Reshaping a minibinder against the toxin RelG

The binder covers a patch of RelG, a toxin from Bacillota, where helices meet the edge of a sheet. Aromatic and aliphatic side chains fill the middle of this surface, and lysines and an aspartate line its rim.

Target sequence: MYYKVIYSKEAFKQLKKMDNHNKLYILSWIDKNLEDCNDPYERGKSLKEQFEGSIRYRVGDYRIITDIQVDKSLILVVNIEHRSKVYR

Starting binder, 93 residues: MSEEEKKRKLIEALGEVNPEYRKEFEEVAKAVPPEVDADQLLYLFQIKLLKEPGASSKEAIERRIEKLEEVADLFDEEDVEIVRRALEEAKNQ

Folding the sequences together gives this model.
């Protein structure tokens, strides 16, 4: 069973506001690590605890927040957020 | 109008610029579960276009705006506006 990636409208807006370098870096990471993966929970363990179907991935200075829909074999990219300097 | 018909019209509109786009979008629509609706495919296809060579030319963007407007009334007005604004901003780069 392989997962397919889809994007929310908020994730689309966030990607469109990024400079090309970061945008393509993030999209490449998603293609390599999430698109057609067997187990999205395995790939997320290194960065963050799982929350009831939500997984957060750390990619450079960004966090990719996803909703894993196991029954549909879908990964919904909900948000792509830049890390805050305030978070320590 | 059915979700399948909306998806078909979306693929036709976005794929008219060249056969490579149409083929790509048809394959993606087959690969995702049927629960993925046409509005979600609108965002997905726009994101896939960001990675294609030549997709950033003013001519290609102008045609995408034109084709978006041909199907705009089939989709949620908010979703269309989000995509429209993104294309207009890219065109003015």
């Amino acid at each position: 069973m392989y997962y397919k990636v889809i994007y929310s409208k908020e994730a689309f807006k966030q990607l469109k506001k990024m400079d090309n370098h970061n945008k393509l870096y993030i999209l490449s990471w998603i293609d390599k690590n999430l698109e057609d993966c067997n187990d999205p929970y395995e790939r997320g363990k290194s960065l963050k605890e799982q929350f009831e179907g939500s997984i957060r991935y750390r990619v450079g200075d960004y966090r990719i927040i996803t909703d894993i829909q196991v029954d549909k074999s879908l990964i919904l990219v909900v948000n792509i957020e830049h890390r805050s300097k305030v978070y320590r | 109008m059915s979700e399948e018909e909306k998806k078909r019209k979306l693929i036709e509109a976005l794929g008219e610029v060249n056969p490579e786009y149409r083929k790509e979008f048809e394959e993606v629509a087959k690969a995702v579960p049927p629960e993925v609706d046409a509005d979600q495919l609108l965002y997905l296809f726009q994101i896939k276009l960001l990675k294609e060579p030549g997709a950033s030319s003013k001519e290609a963007i102008e045609r995408r705006i034109e084709k978006l407007e041909e199907v705009a009334d089939l989709f949620d007005e908010e979703d269309v506006e989000i995509v429209r604004r993104a294309l207009e901003e890219a065109k003015n780069q």

Binder helix 3 lies across the target's Y7, F12, L15 and L27, helix 5 faces its K9, F12, K13 and K16, and a loop reaches its I6, K72 and L74. All structures and changes in binding described here come from computation, not experiment. Each round makes substitutions in the best binder so far, the template, and is judged against it.

1. Q40→I + I47→F ranks far worse. In the template, binder Q40 only grazes the target's I6, while I47 nestles among its Y7, F12, L15 and L27. The variant cannot be placed reliably on the target. A rigid ring may be too bulky for the space around position 47, though the substitution at 40 could also be responsible.

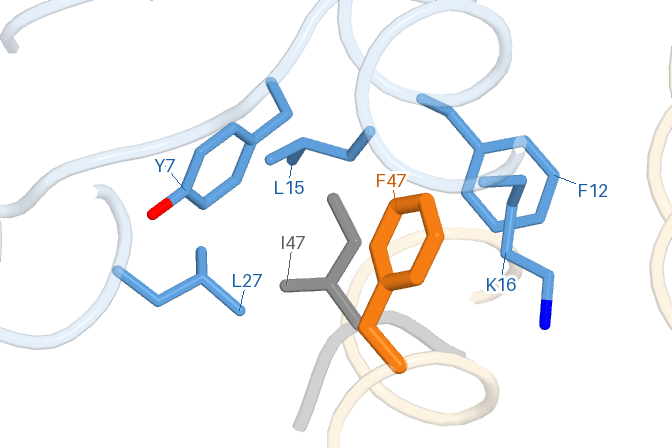
I47→F laid onto the template's pose, with the old side chain gray, the new one orange and target Y7, F12, L15, K16 and L27 blue. The close-ups each come from a single predicted structure, whose polar contacts are dashed; the discussion ignores those that don't recur across predictions.

2. K51→S + D79→E brings a large predicted loss. Binder K51 rests against target L27 and forms a salt bridge with D31, whereas D79 just brushes target K9. No dependable complex emerges. Serine has neither lysine's reach nor its charge, which makes it a likelier cause than the lengthened acid at 79.

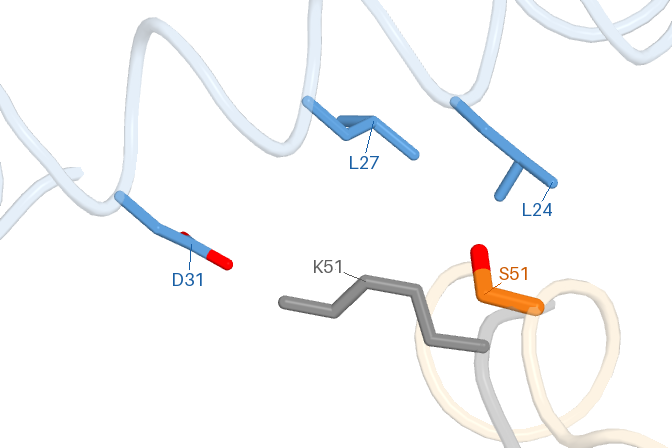
K51→S overlaid on the template's pose, near target L24, L27 and D31.

3. I47→Q + E78→K is expected to reduce affinity sharply, and the binding mode becomes uncertain. Glutamine would bring a polar amide into the hydrophobic patch around target Y7 and L27. Lysine would replace binder E78's salt bridge to target K9 with a meeting of like charges. Either could be costly.

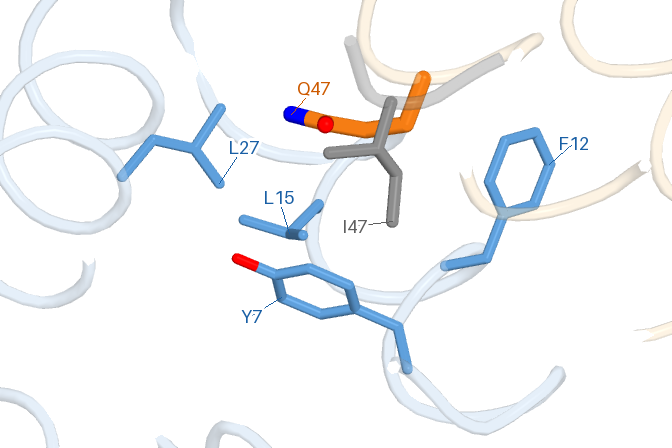
I47→Q overlaid on the template's pose, among target Y7, F12, L15 and L27.

4. V83→I + R85→E ranks better and becomes the template. Binder I83 keeps valine's contact with target F12, with an extra carbon that may improve the fit. R85 had no steady partner, while E85 lightly touches target K16, where a negative charge should be more welcome. Binder Q46 and L50 lose their respective contacts with F12 and K16, and neither substitution can claim the gain alone.

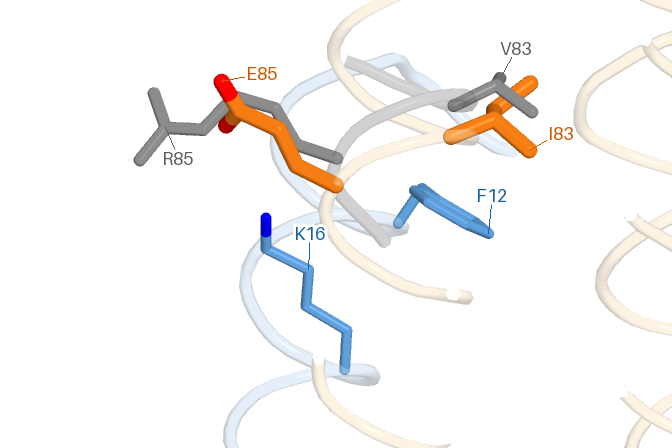
V83→I + R85→E with target F12 and K16.

5. With L50→V + I83→L, the binder ranks much worse. Its L50 skims target K23 and L24, and the shorter valine skims only L24. Binder L83 still meets target F12. New contacts even appear, a salt bridge from binder K48 to target E35 and closer packing of binder E85 against target K16, so the contacts do not readily explain a loss this large.

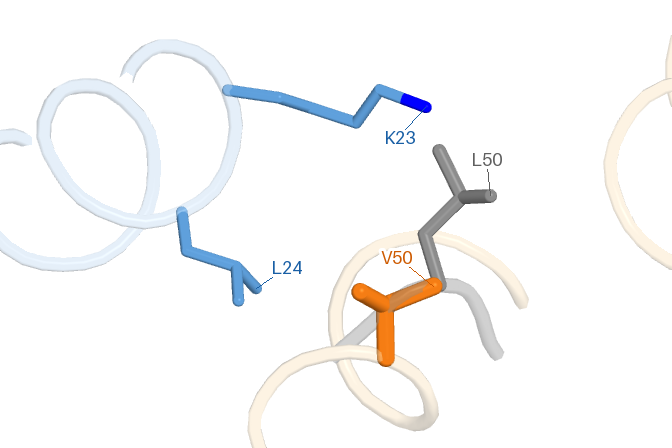
L50→V beside target K23 and L24.

6. Q40→G + L44→F gives a large predicted loss, with no trustworthy placement of the binder. Its L44 had leaned on target Y7, and Q40 had grazed I6. Phenylalanine may crowd that edge of the sheet, while glycine tends to destabilize a helix, here the one at the center of the interface.

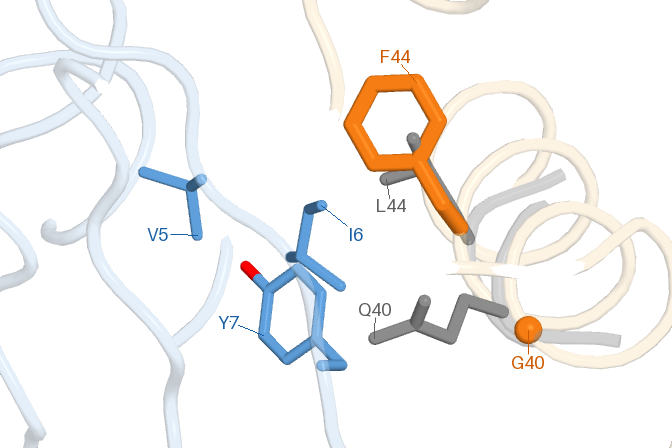
L44→F + Q40→G beside target V5, I6 and Y7.

7. L50→K + K51→R ranks far below the template, and its position on the target is unresolved. Lysine at binder position 50 would put a positive charge near target K23, an unfavorable pairing. Arginine at 51 keeps the charge that suits target D31, but its broad tip may fit less well beside L27.

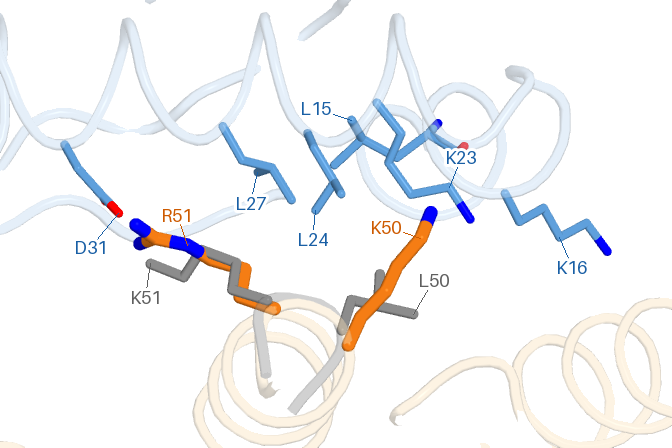
K51→R + L50→K overlaid on the template's pose, with target L15, K16, K23, L24, L27 and D31.

8. Y43→W + L50→F is expected to enhance affinity, and both substitutions are carried forward. Binder W43 covers target K9 and F12, as tyrosine did. Where L50 made only glancing contact, F50 reaches target F12, L15, K16, K23 and L27, suggesting that the ring fills vacant space between hydrophobic residues and lysine stems. Binder Q46 regains F12 and K51 adds target L24, although binder E78 loses its bridge to K9. The contacts point to F50, but it is not tested alone.

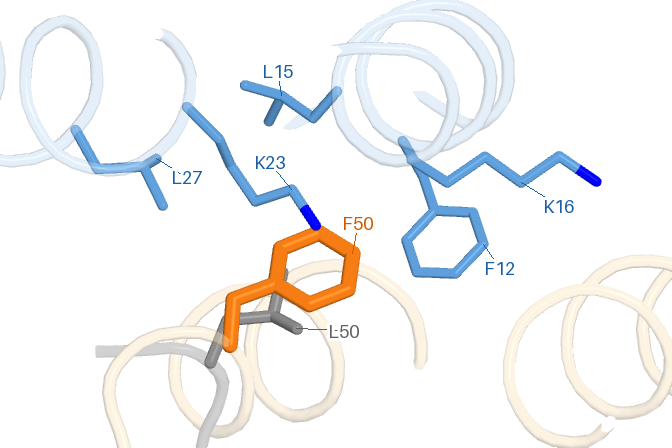
L50→F among target F12, L15, K16, K23 and L27.

9. A31→I + D79→T produces a steep predicted loss and no reliable complex. In this template, binder D79 holds the salt bridge to target K9, which threonine cannot form. Binder A31 sits just within reach of target K4, where isoleucine may be too large. Both new residues are also β-branched and less suited to helices.

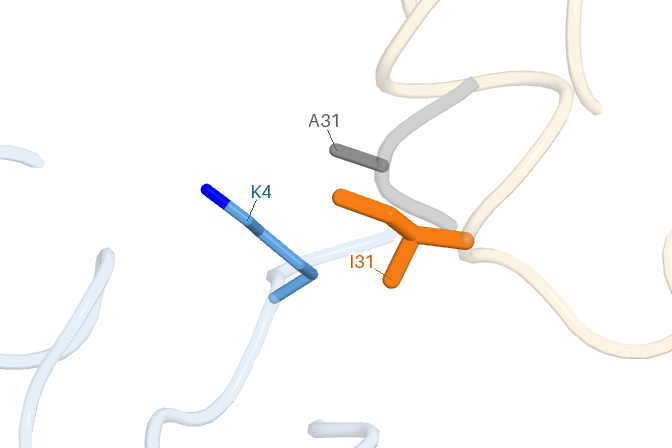
A31→I next to target K4.

10. Q40→E + A86→L ranks far worse, leaving the binding mode undefined. Binder A86 lies directly against target F12 and K16, so leucine could wedge helix 5 away from the surface. Glutamate at 40 would add a charge beside the target's nonpolar I6, another possible cost.

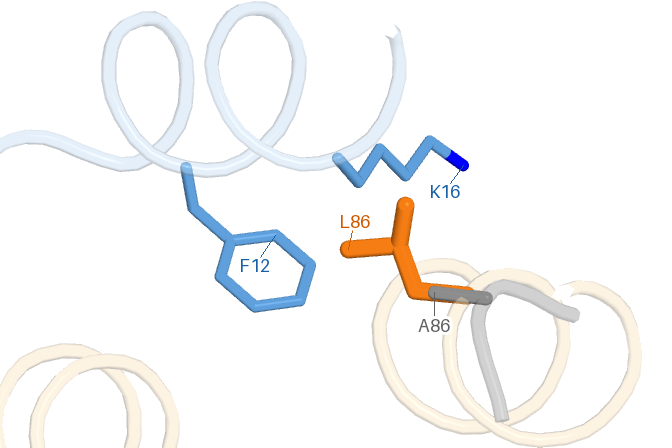
A86→L overlaid on the template's pose, facing target F12 and K16.

11. K51→L + D79→Y is expected to weaken binding greatly. The binder shifts, and its salt bridges from these positions to target D31 and K9 disappear. L51 now lies against target S28 and D31 instead of L24 and L27, and Y79 meets target F12. Binder I82 and E89 pick up target K16 and N20, but binder V36, Q46 and I47 lose L74, F12 and L15, respectively. The new packing apparently cannot make up for what is lost.

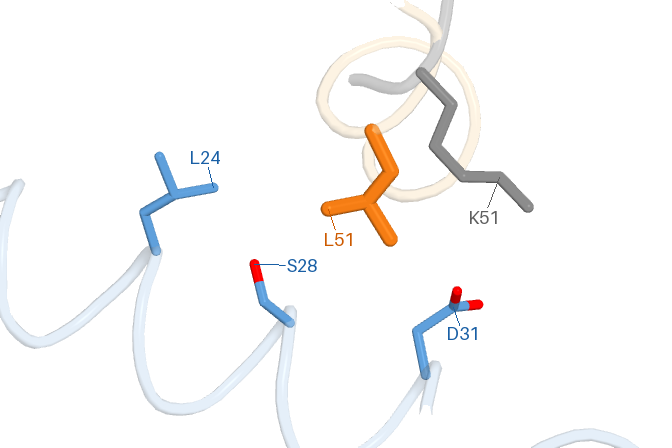
K51→L with target L24, S28 and D31, the old binder laid onto the new pose.

12. For A31→W + P33→I, the result is a large predicted loss. Binder W31 presses against target K4, which alanine only brushed, but I33 gives up proline's contacts with target K72 and L74. Binder V36 also leaves L74, and K51 leaves target L24. Proline's rigidity may be what holds this loop against the sheet, though the bulky tryptophan could also displace it.

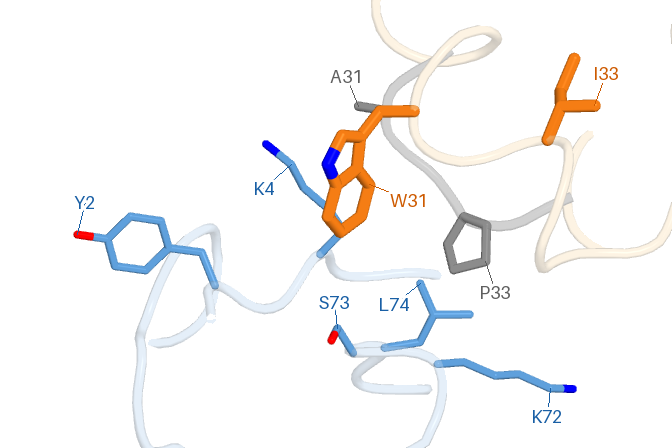
A31→W + P33→I with target Y2, K4, K72, S73 and L74.

13. L44→F + Q46→L ranks much worse, and the model finds no convincing way to seat it. In the template, binder L44 touches target Y7 and Q46 touches F12. Phenylalanine at 44 has now fared badly with different partners, which strengthens the suspicion of crowding without clearing leucine at 46.

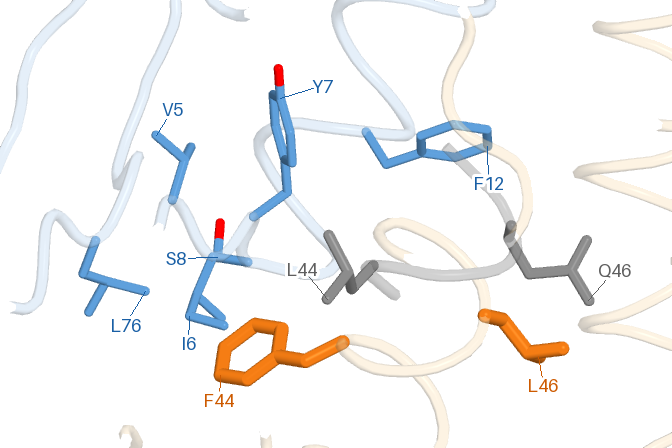
L44→F + Q46→L with target V5, I6, Y7, S8, F12 and L76.

14. A large predicted loss follows L44→A + I82→V. Binder A44 touches target I6 instead of Y7, and V82 keeps F12 but no longer reaches K9 or K13. Binder F50 also loses target K16, and K51 loses L24. Trimming these side chains seems to leave the interface underfilled.

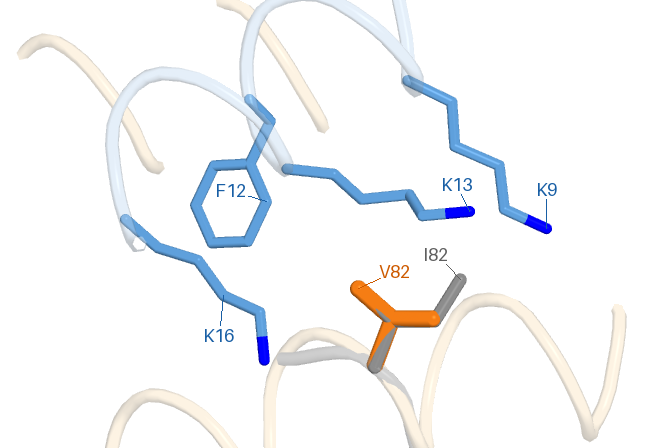
I82→V facing target K9, F12, K13 and K16.

15. I47→Q + A60→S ranks far worse, without a credible bound structure. Binder A60, in helix 4, has no steady target contact, while I47 is enclosed by target Y7, F12, L15 and L27. Together with round 3, this suggests that burying a polar amide there is costly, although serine could affect the binder's own fold.

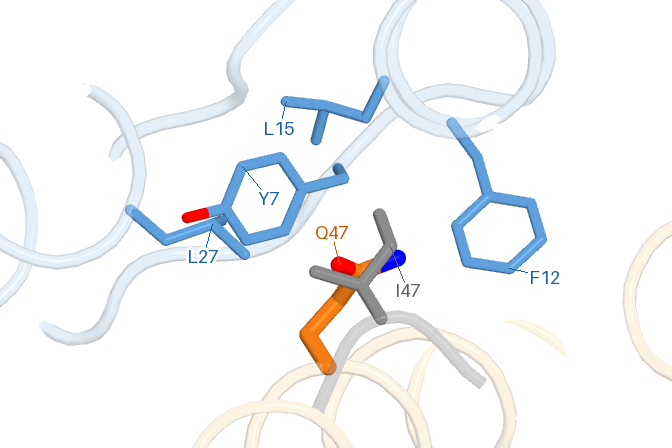
I47→Q overlaid on the template's pose, surrounded by target Y7, F12, L15 and L27.

16. K51→I + D79→Y is expected to reduce affinity greatly, and no clear binding mode remains. As in round 11, the binder gives up the charges that pair with target D31 and K9. Isoleucine could in principle suit target L24 and L27, but lysine offers them a nonpolar stem while also reaching D31.

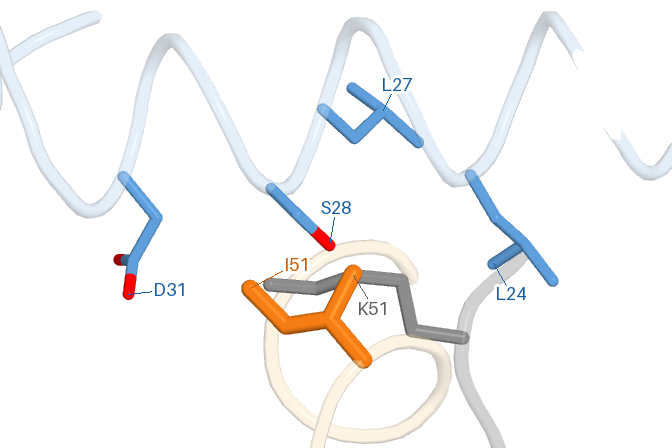
K51→I overlaid on the template's pose, near target L24, L27, S28 and D31.

17. I47→V + D79→Q yields a predicted gain and becomes the template. Binder V47 keeps target Y7, L15 and L27 but releases F12, which neighbors such as W43 and F50 still cover. A smaller hydrophobic residue may fit more comfortably beside those rings. Q79 has no steady target contact, yet binder E78 recovers its bridge to target K9, so an acid at 79 appears dispensable. The separate effects of the substitutions remain unknown.

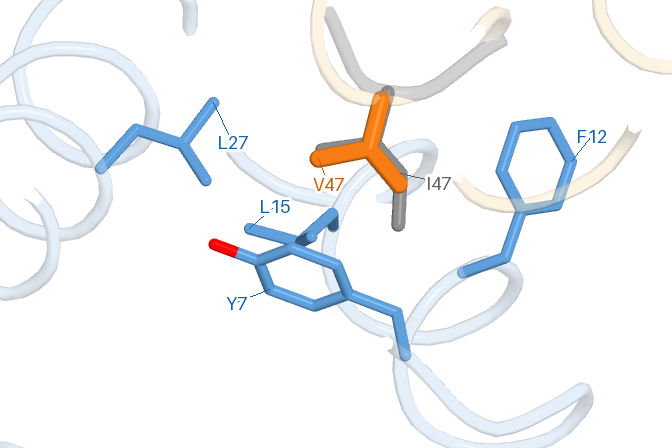
I47→V among target Y7, F12, L15 and L27.

The round 17 design is the best overall. It carries Y43→W + I47→V + L50→F + D79→Q + V83→I + R85→E, ranks far better than the starting binder and has a confidently predicted interface.

Final binder: MSEEEKKRKLIEALGEVNPEYRKEFEEVAKAVPPEVDADQLLWLFQVKLFKEPGASSKEAIERRIEKLEEVADLFDEEQVEIIREALEEAKNQ

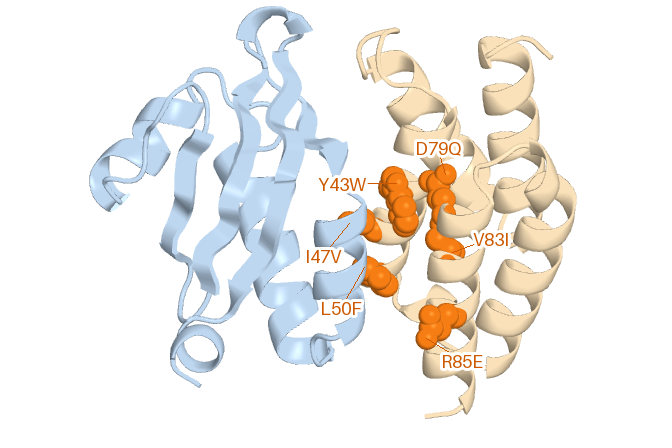
The final complex, with the target pale blue, the binder pale orange and side chains that differ from the start as orange spheres.

The predictions favor a binder that closely surrounds target F12 and covers the neighboring Y7, L15 and L27. On binder helix 3, that means aromatic rings at 43 and 50, leucine at 44, glutamine at 46 and a compact aliphatic residue at 47. On helix 5, it means isoleucines at 82 and 83 and a small alanine at 86. In the binder's loop, P33 and V36 provide nonpolar contact with target L74.

At the rim, the favored charges complement the target's: binder K51 pairs with D31, while binder E78 and E89 pair with K9 and K16. Because substitutions always come in pairs, the warnings are inferences. The predictions argue against polar residues or a ring at binder position 47, a short or positively charged residue at 50, either a ring or alanine at 44, added bulk at 31 or 86, and replacing Q40, P33 or K51.